Q: The target is 2-amino-4-hydroxy-6-hydroxymethyldihydropteridine pyrophosphokinase from Bacteroidales, possibly just one domain, and the binder is an antibody Fv, numbered sequentially along each chain.

Target: MRVDLPDTMCIVGVGSNSPDRAVRVAEAIGWLGRTFYPALFSPVYSTPEWSGRFPEYLNAVAAVGVAPYVGFDEVNASLKLYERRCGRVPSDKTTGIVPVDLDIVVWRGEVCRETEFQRPYFSEGYNMVVKQLVSMKK

Starting design: VH: EVQLQQSGAELVKPGASVKLSCKASGYTFTDGVMHWVKQRPGQGLEWIGLIKPNNGETYYNEKFKTRATLTVDKSSSTAYMQLSSLTSEDSAVYYCARASFVIFPGLMDVWGTGTTVTVSS VL: QIVLTQSPALMAASPGEKVTITCSVSSSSVSSALHWYQQKSETSPKPWIYGTSRLVSGVPIRFSGSGSGTSYSLTISSLEAEDAATYYCQQYYDTTFTFGGGTKLEIK

Modelled complex:
């Protein structure tokens, strides 16, 4: 499935339901902005945890630019490395607590996580980021 | 500490070829790209091309693509540039420079020590 | 093909003066931000400013970068003797990388 975005841009979903989720999401946004260019962000917003038994998520959506010579696997590996650096709290192994998730949902106009793309926790932020990209044209 | 150590100075005749080396240390060699840059004495920087060590993919400046060949040896973490059909215009310092996939696209964040090539008739 | 034109090619200034170096891009490419490198005599270039305005770690805060579209600048708010160097801008478009011609900054 394709979307109408610049082919230099990729969309990353950001989420956390840990006790320190506000800090986790803010730090992830900061890291994405220092790592990628351009980098545009939705506001941070809350969504319910799907089971109702764990803390709500804080979410954001980022639109990030990648160079043409950089592949999906190279960006995904960088996101996974960041998650590991953030995700080694003891409680996250068995508790359903997510320290931080960074997932590529759209890769250069191609939706690569179709189920997530349609979820409210992603689509809310995605629509806001798309608005920002359109308004940058003047 | 990330380092790029380049091979020693070369003195070559016009029409010959030269193969320069750039040995990387202090990081995972396949986690980025390697650029090659030319600088003639008293002149500016000129981009030659880049190679992705993870898969061998190359991109060249049109000026160099018929004469320059970029390769890597992953087992030794070494990048190579071969330049053929040398003329006096090729007398220069040649740098290798790394760009990381996780740092701003297109930033050459670590530079090698440079190799001086002198082409004399 | 992107062409980066730096101005001036050569300048001299006294310690304490404000210095501005410009980099003009031949086309308003949207593919990347502009980077700056410092090169001193007989040494390799060093990254200095990246993403138009971000200082590389260790770069003095008297340096700043700005610009957008086809016009970019590097500014030194109060020149120090150690700032004597050649400064290069750099950008890429698609998979092609281009440097400016350089600005050699000397101390009076």
């Amino acid at each position: 499935m394709r979307v109408d975005l610049p082919d230099t841009m990729c969309i990353v979903g950001v989420g956390s339901n840990s006790p320190d989720r506000a800090v986790r999401v803010a730090e992830a946004i900061g890291w994405l902005g220092r790592t990628f260019y351009p980098a545009l962000f939705s506001p941070v917003y809350s969504t319910p945890e799907w089971s109702g038994r764990f803390p709500e998520y804080l979410n954001a959506v980022a639109a990030v630019g990648v160079a043409p010579y950089v592949g999906f696997d190279e960006v995904n590996a960088s996101l996974k490395l960041y998650e590991r650096r953030c995700g080694r709290v003891p409680s996250d192994k068995t508790t359903g607590i997510v320290p931080v998730d960074l997932d590529i949902v759209v890769w250069r106009g191609e939706v690569c996580r179709e189920t997530e793309f349609q979820r409210p926790y992603f689509s809310e932020g995605y629509n806001m980021v798309v608005k920002q990209l359109v308004s940058m044209k003047k | 500490e990330v380092q790029l150590q380049q091979s020693g100075a070369e003195l070559v005749k016009p029409g010959a070829s030269v193969k320069l080396s750039c040995k990387a240390s202090g990081y995972t060699f396949t986690d980025g790209v390697m650029h090659w840059v030319k600088q003639r004495p008293g002149q500016g920087l000129e981009w030659i091309g880049l190679i992705k060590p993870n898969n061998g993919e190359t991109y060249y400046n049109e000026k160099f693509k018929t004469r320059a060949t970029l390769t890597v040896d992953k087992s030794s973490s070494t990048a190579y540039m071969q330049l053929s059909s040398l003329t006096s215009e090729d007398s220069a310092v040649y740098y290798c420079a790394r760009a990381s996939f996780v740092i701003f696209p297109g930033l050459m964040d670590v530079w090698g020590t440079g190799t001086t090539v002198t082409v004399s008739s | 093909q992107i062409v980066l034109t730096q101005s001036p090619a050569l300048m001299a200034a006294s310690p304490g003066e404000k210095v501005t170096i410009t980099c003009s891009v031949s086309s308003s490419s949207v593919s990347s931000a502009l980077h700056w490198y410092q090169q001193k005599s007989e040494t390799s270039p060093k990254p200095w400013i990246y993403g138009t305005s971000r200082l590389v770690s260790g770069v003095p805060i008297r340096f700043s970068g700005s610009g957008s579209g086809t016009s970019y600048s590097l500014t030194i708010s109060s020149l120090e003797a150690e700032d004597a160097a050649t400064y290069y801008c750099q950008q890429y478009y698609d998979t092609t990388f281009t440097f400016g011609g350089g600005t050699k900054l000397e101390i009076k």

How does the binder sit?

A: All structures and binding outcomes here are computed predictions, not measurements. The antibody covers two target loops, F36 to P38 and V66 to G71, and the adjoining helices. Target Y69 is surrounded by heavy V33, L50, K52 and Y59 and light F97, while heavy CDR-H3 reaches across to target R34, T35 and S78.

Q: The first trial is heavy K52N. True or false: it outperforms the starting design, our baseline.

A: False, it is predicted to bind far worse. In CDR-H2, the lysine forms a salt bridge with target E74, lies against target Y69 and hydrogen-bonds to its backbone. Asparagine is shorter and neutral, so it probably cannot span both. No reliable pose emerges.

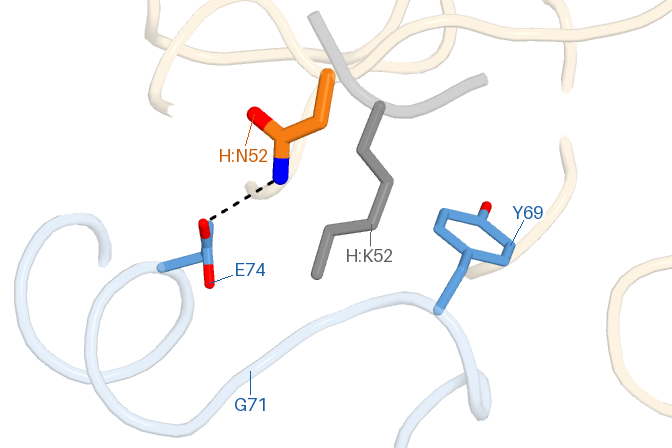
Heavy K52N near target Y69, G71 and E74, with the old side chain gray, the new one orange and target residues blue. In every panel, a dashed line is a polar contact in that particular model; a bond that most other predictions lack is treated as absent in the text.

Q: Is the effect of heavy K52P on affinity positive, negative or null?

A: Strongly negative in the prediction, with the pose uncertain. Proline offers neither the charge for target E74 nor a donor for the Y69 backbone, and it may also distort the binder's loop.

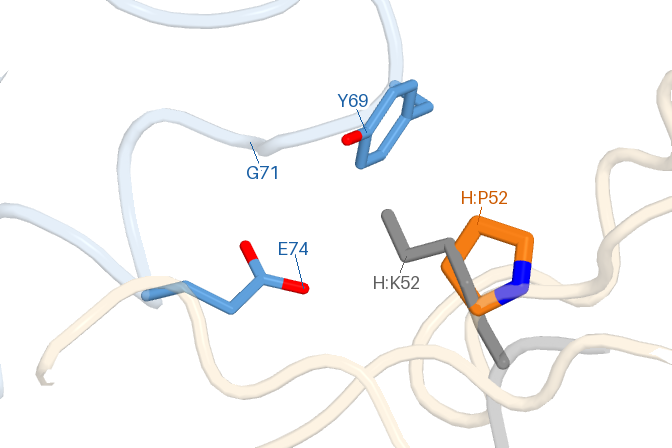
Heavy K52P beside target Y69, G71 and E74.

Q: Does light S31G gain or lose affinity?

A: Neither, as modelled, so the serine stays. This CDR-L1 residue has no consistent target contact, and glycine only grazes target T8, Y37 and P38. Heavy F104 loses contact with target R34, apparently at little cost.

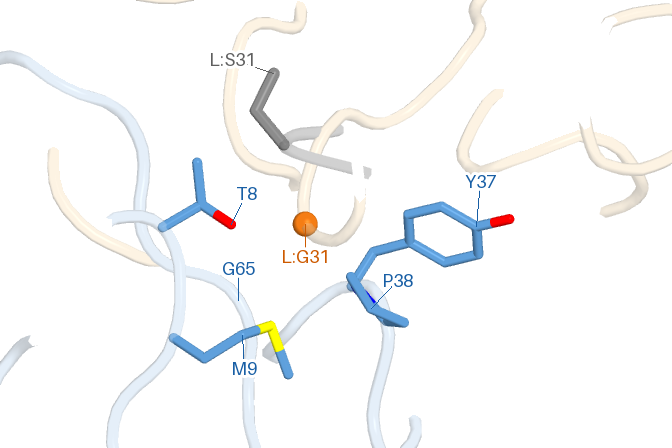
Light S31G near target T8, Y37 and P38, with the old binder laid onto the new pose.

Q: Would I regret ordering light T95A?

A: Probably, since predicted binding gets worse. The CDR-L3 threonine brushes target P68, and alanine rests more fully against it, so the contacts don't explain the loss.

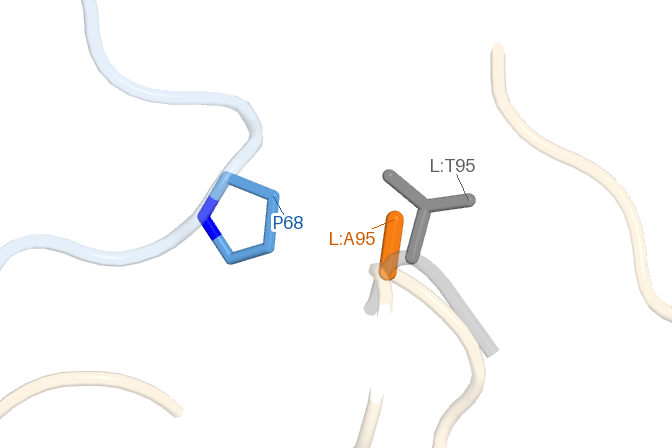
Light T95A next to target P68.

Q: Following heavy K52R, how does the binder compare with the baseline?

A: It is predicted to bind far worse, and cannot be placed reliably. Arginine keeps the positive charge, so charge alone is not enough. All three replacements suggest that lysine's length and compact tip suit the space between target E74 and the Y69 backbone.

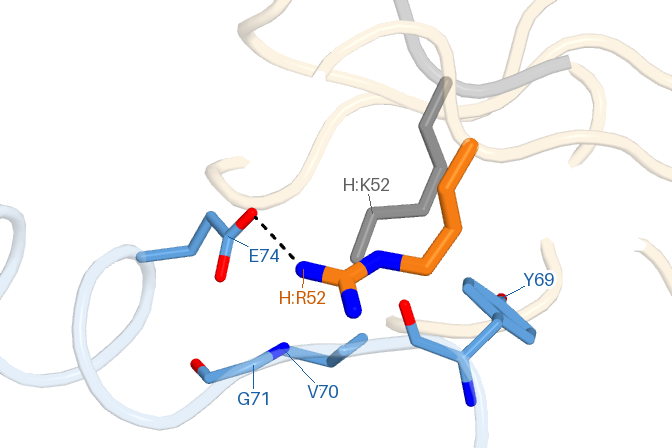
Heavy K52R with target Y69, V70, G71 and E74.

Q: True or false: light D94Y beats the baseline.

A: False, the two are expected to tie, and the mutation is dropped. The CDR-L3 aspartate skims target P68, while tyrosine lies against it. Aromatic rings often pair well with proline, but here the added contact brings no evident benefit.

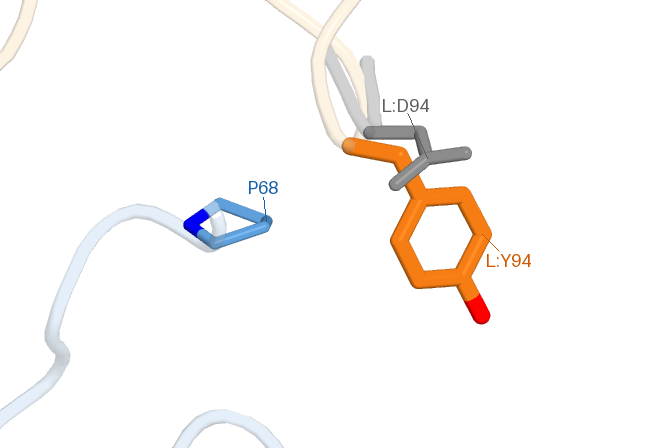
Light D94Y beside target P68.

Q: Is heavy N54M positive, negative or null for affinity?

A: Negative, by a large predicted margin. This CDR-H2 asparagine hydrogen-bonds to target E74, the partner of heavy K52. Methionine cannot donate that bond and would put a greasy group near a charge, which may be why no dependable pose appears.

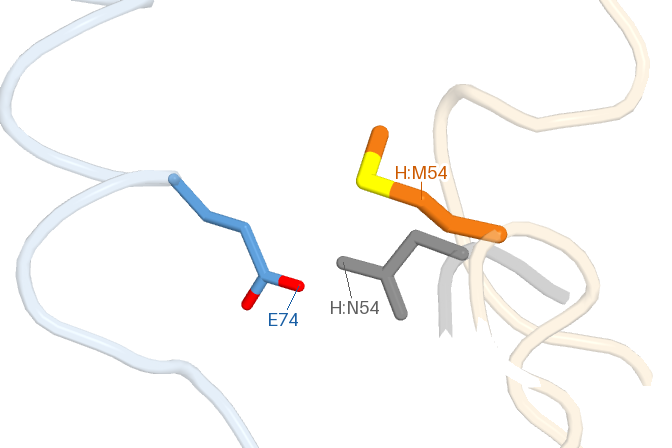
Heavy N54M near target E74.

Q: Is affinity lost or gained with light R54N?

A: The prediction shows neither, so arginine remains. From CDR-L2 it hydrogen-bonds to the backbone of target G33, whereas the shorter asparagine makes no lasting contact. That bond seems dispensable.

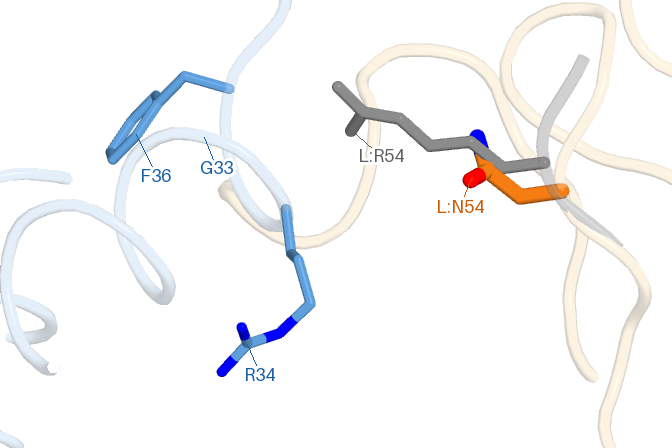
Light R54N by target G33, R34 and F36.

Q: Is heavy N54Y an order I'd regret?

A: Probably, as computed binding is far worse and the pose is unresolved. Tyrosine can donate a hydrogen bond, but from the end of a bulky ring. Together with methionine, this suggests that a small polar side chain fits best beside target E74.

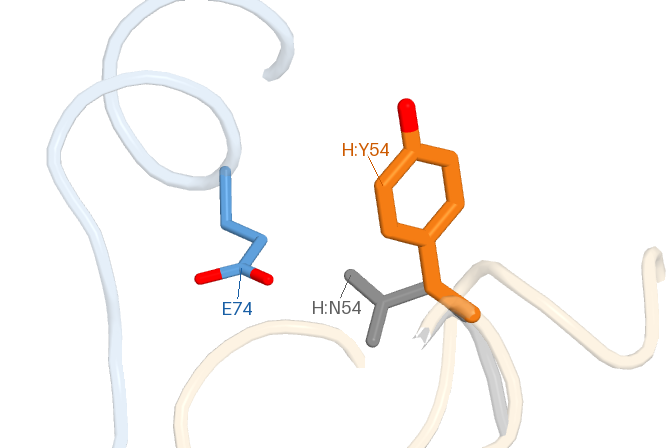
Heavy N54Y near target E74, with the variant laid onto the earlier design's pose.

Q: How does heavy V102Y compare with the baseline?

A: Its predicted binding is far worse. The CDR-H3 valine nestles against target T35 and S78, both on helices. Tyrosine may be too large for that spot, though without a trustworthy pose a clash is only an inference.

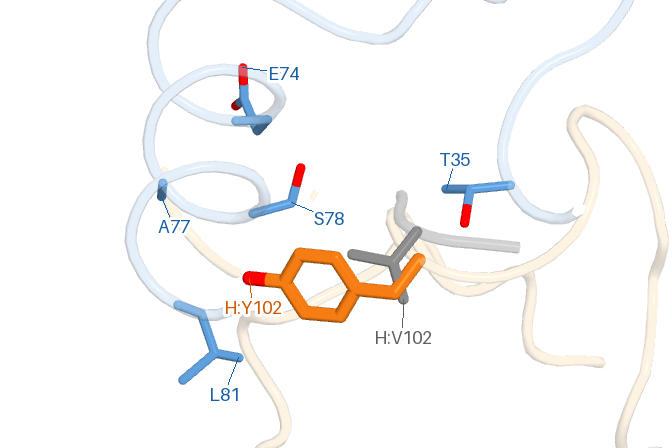
Heavy V102Y among target T35, E74, S78 and L81.

Q: True or false: light F97L outperforms the baseline.

A: False, it is predicted to underperform. The CDR-L3 phenylalanine presses against target Y69, and leucine loses that contact. Light Y92 picks up contact with Y69, but evidently does not replace the larger, flat ring at position 97.

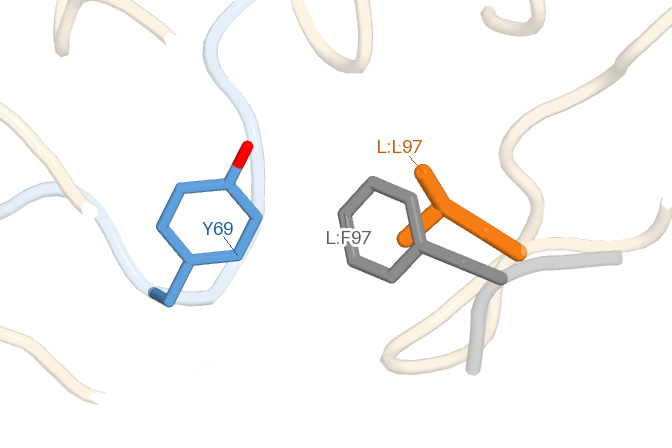
Light F97L beside target Y69.

Q: What sign does the effect of light A33M take?

A: Negative, and large in the prediction. The CDR-L1 alanine sits against target Y37, probably leaving little room for a long side chain. With methionine, no convincing placement is found.

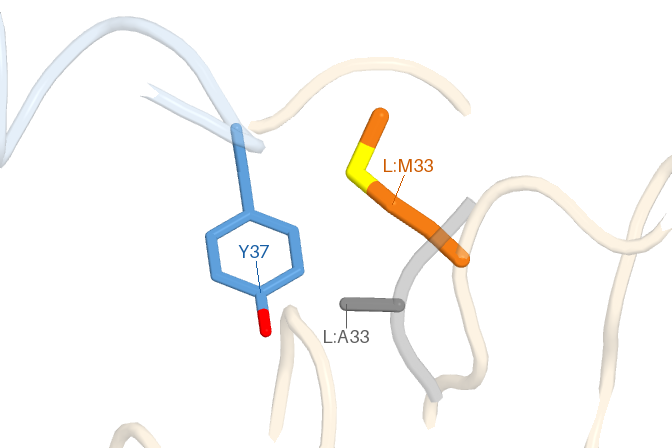
Light A33M next to target Y37.

Q: Does heavy A99E lose or gain affinity?

A: It gains a great deal of predicted affinity and becomes the baseline. At the base of CDR-H3, alanine has no regular target contact. Glutamate reaches target Y69, lying against it and forming a hydrogen bond, plausibly with the hydroxyl. That would give a largely enclosed tyrosine a polar partner. Light Y92 also meets Y69, while heavy G106 gives up its backbone bond to Y69 and heavy F104 leaves target R34.

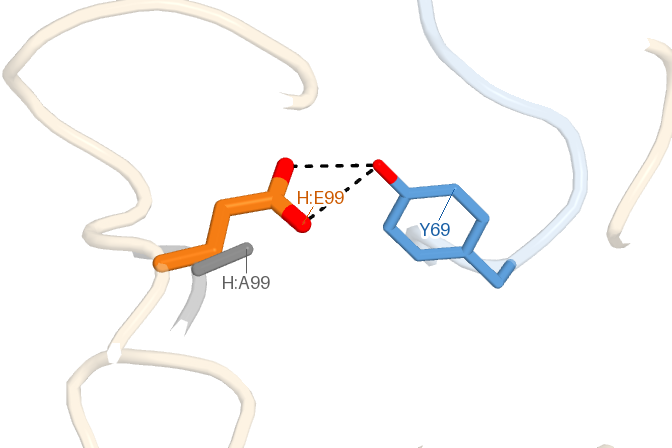
Heavy A99E with target Y69.

Q: Would I regret adding heavy P105M?

A: No, predicted binding improves greatly, and it is carried forward. In the current baseline this CDR-H3 proline touches target F36 and Y37. Methionine keeps both and adds R34 and T35. Neighboring heavy F104 trades target Y37 for T35 and F36 and forms a backbone-to-backbone hydrogen bond with T35. Heavy F101 loses target V70, and light Y92 loses Y69. Both methionine's reach and release from proline's rigid ring may help the loop settle.

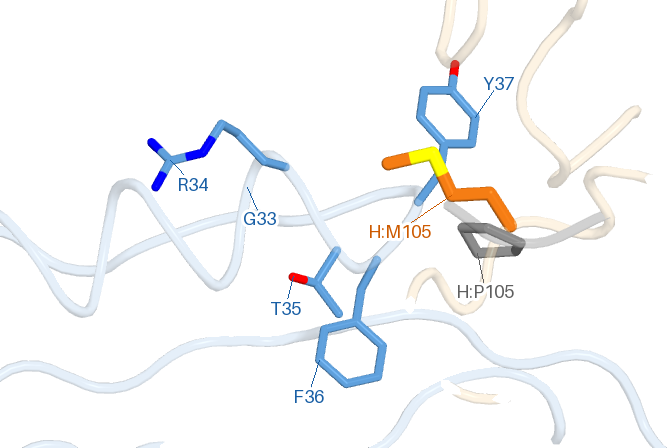
Heavy P105M along target R34, T35, F36 and Y37.

Q: Which design is best overall?

A: Heavy A99E + P105M, with a confidently modelled interface and far better predicted binding than the start.

Final design: VH: EVQLQQSGAELVKPGASVKLSCKASGYTFTDGVMHWVKQRPGQGLEWIGLIKPNNGETYYNEKFKTRATLTVDKSSSTAYMQLSSLTSEDSAVYYCARESFVIFMGLMDVWGTGTTVTVSS VL: QIVLTQSPALMAASPGEKVTITCSVSSSSVSSALHWYQQKSETSPKPWIYGTSRLVSGVPIRFSGSGSGTSYSLTISSLEAEDAATYYCQQYYDTTFTFGGGTKLEIK

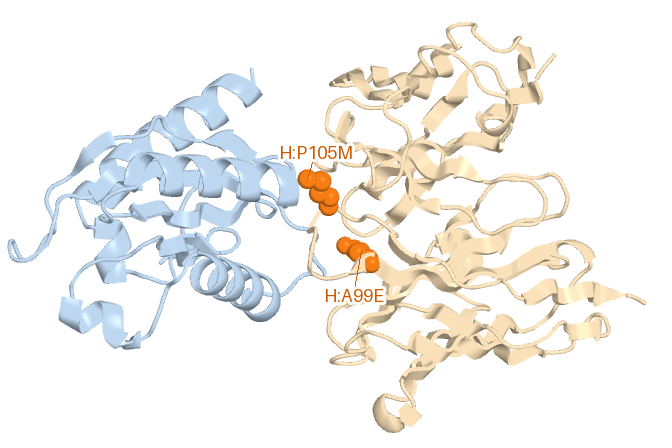
The whole final complex, with the target pale blue, the binder pale orange and the side chains that differ from the start as orange spheres.

Q: What does this target want from a binder?

A: The predictions favor enclosing target Y69 with hydrophobic and aromatic side chains, at heavy V33, L50 and Y59 and light F97, with heavy E99 as its hydrogen-bond partner. They favor lysine specifically at heavy 52, linking the Y69 backbone to target E74. Along target R34 to Y37 they favor a flexible hydrophobic residue, heavy M105, beside aromatic heavy F104, which also reaches target V70, E74, V75 and S78.

They disfavor replacing heavy K52, trimming light F97 or T95, and adding bulk at light A33 or heavy N54 and V102, although those two heavy residues were tested only in the starting design and are not among the final contacts. Changes tried at light 31, 54 and 94 make little predicted difference, so one contact more or fewer at the rim is a poor guide.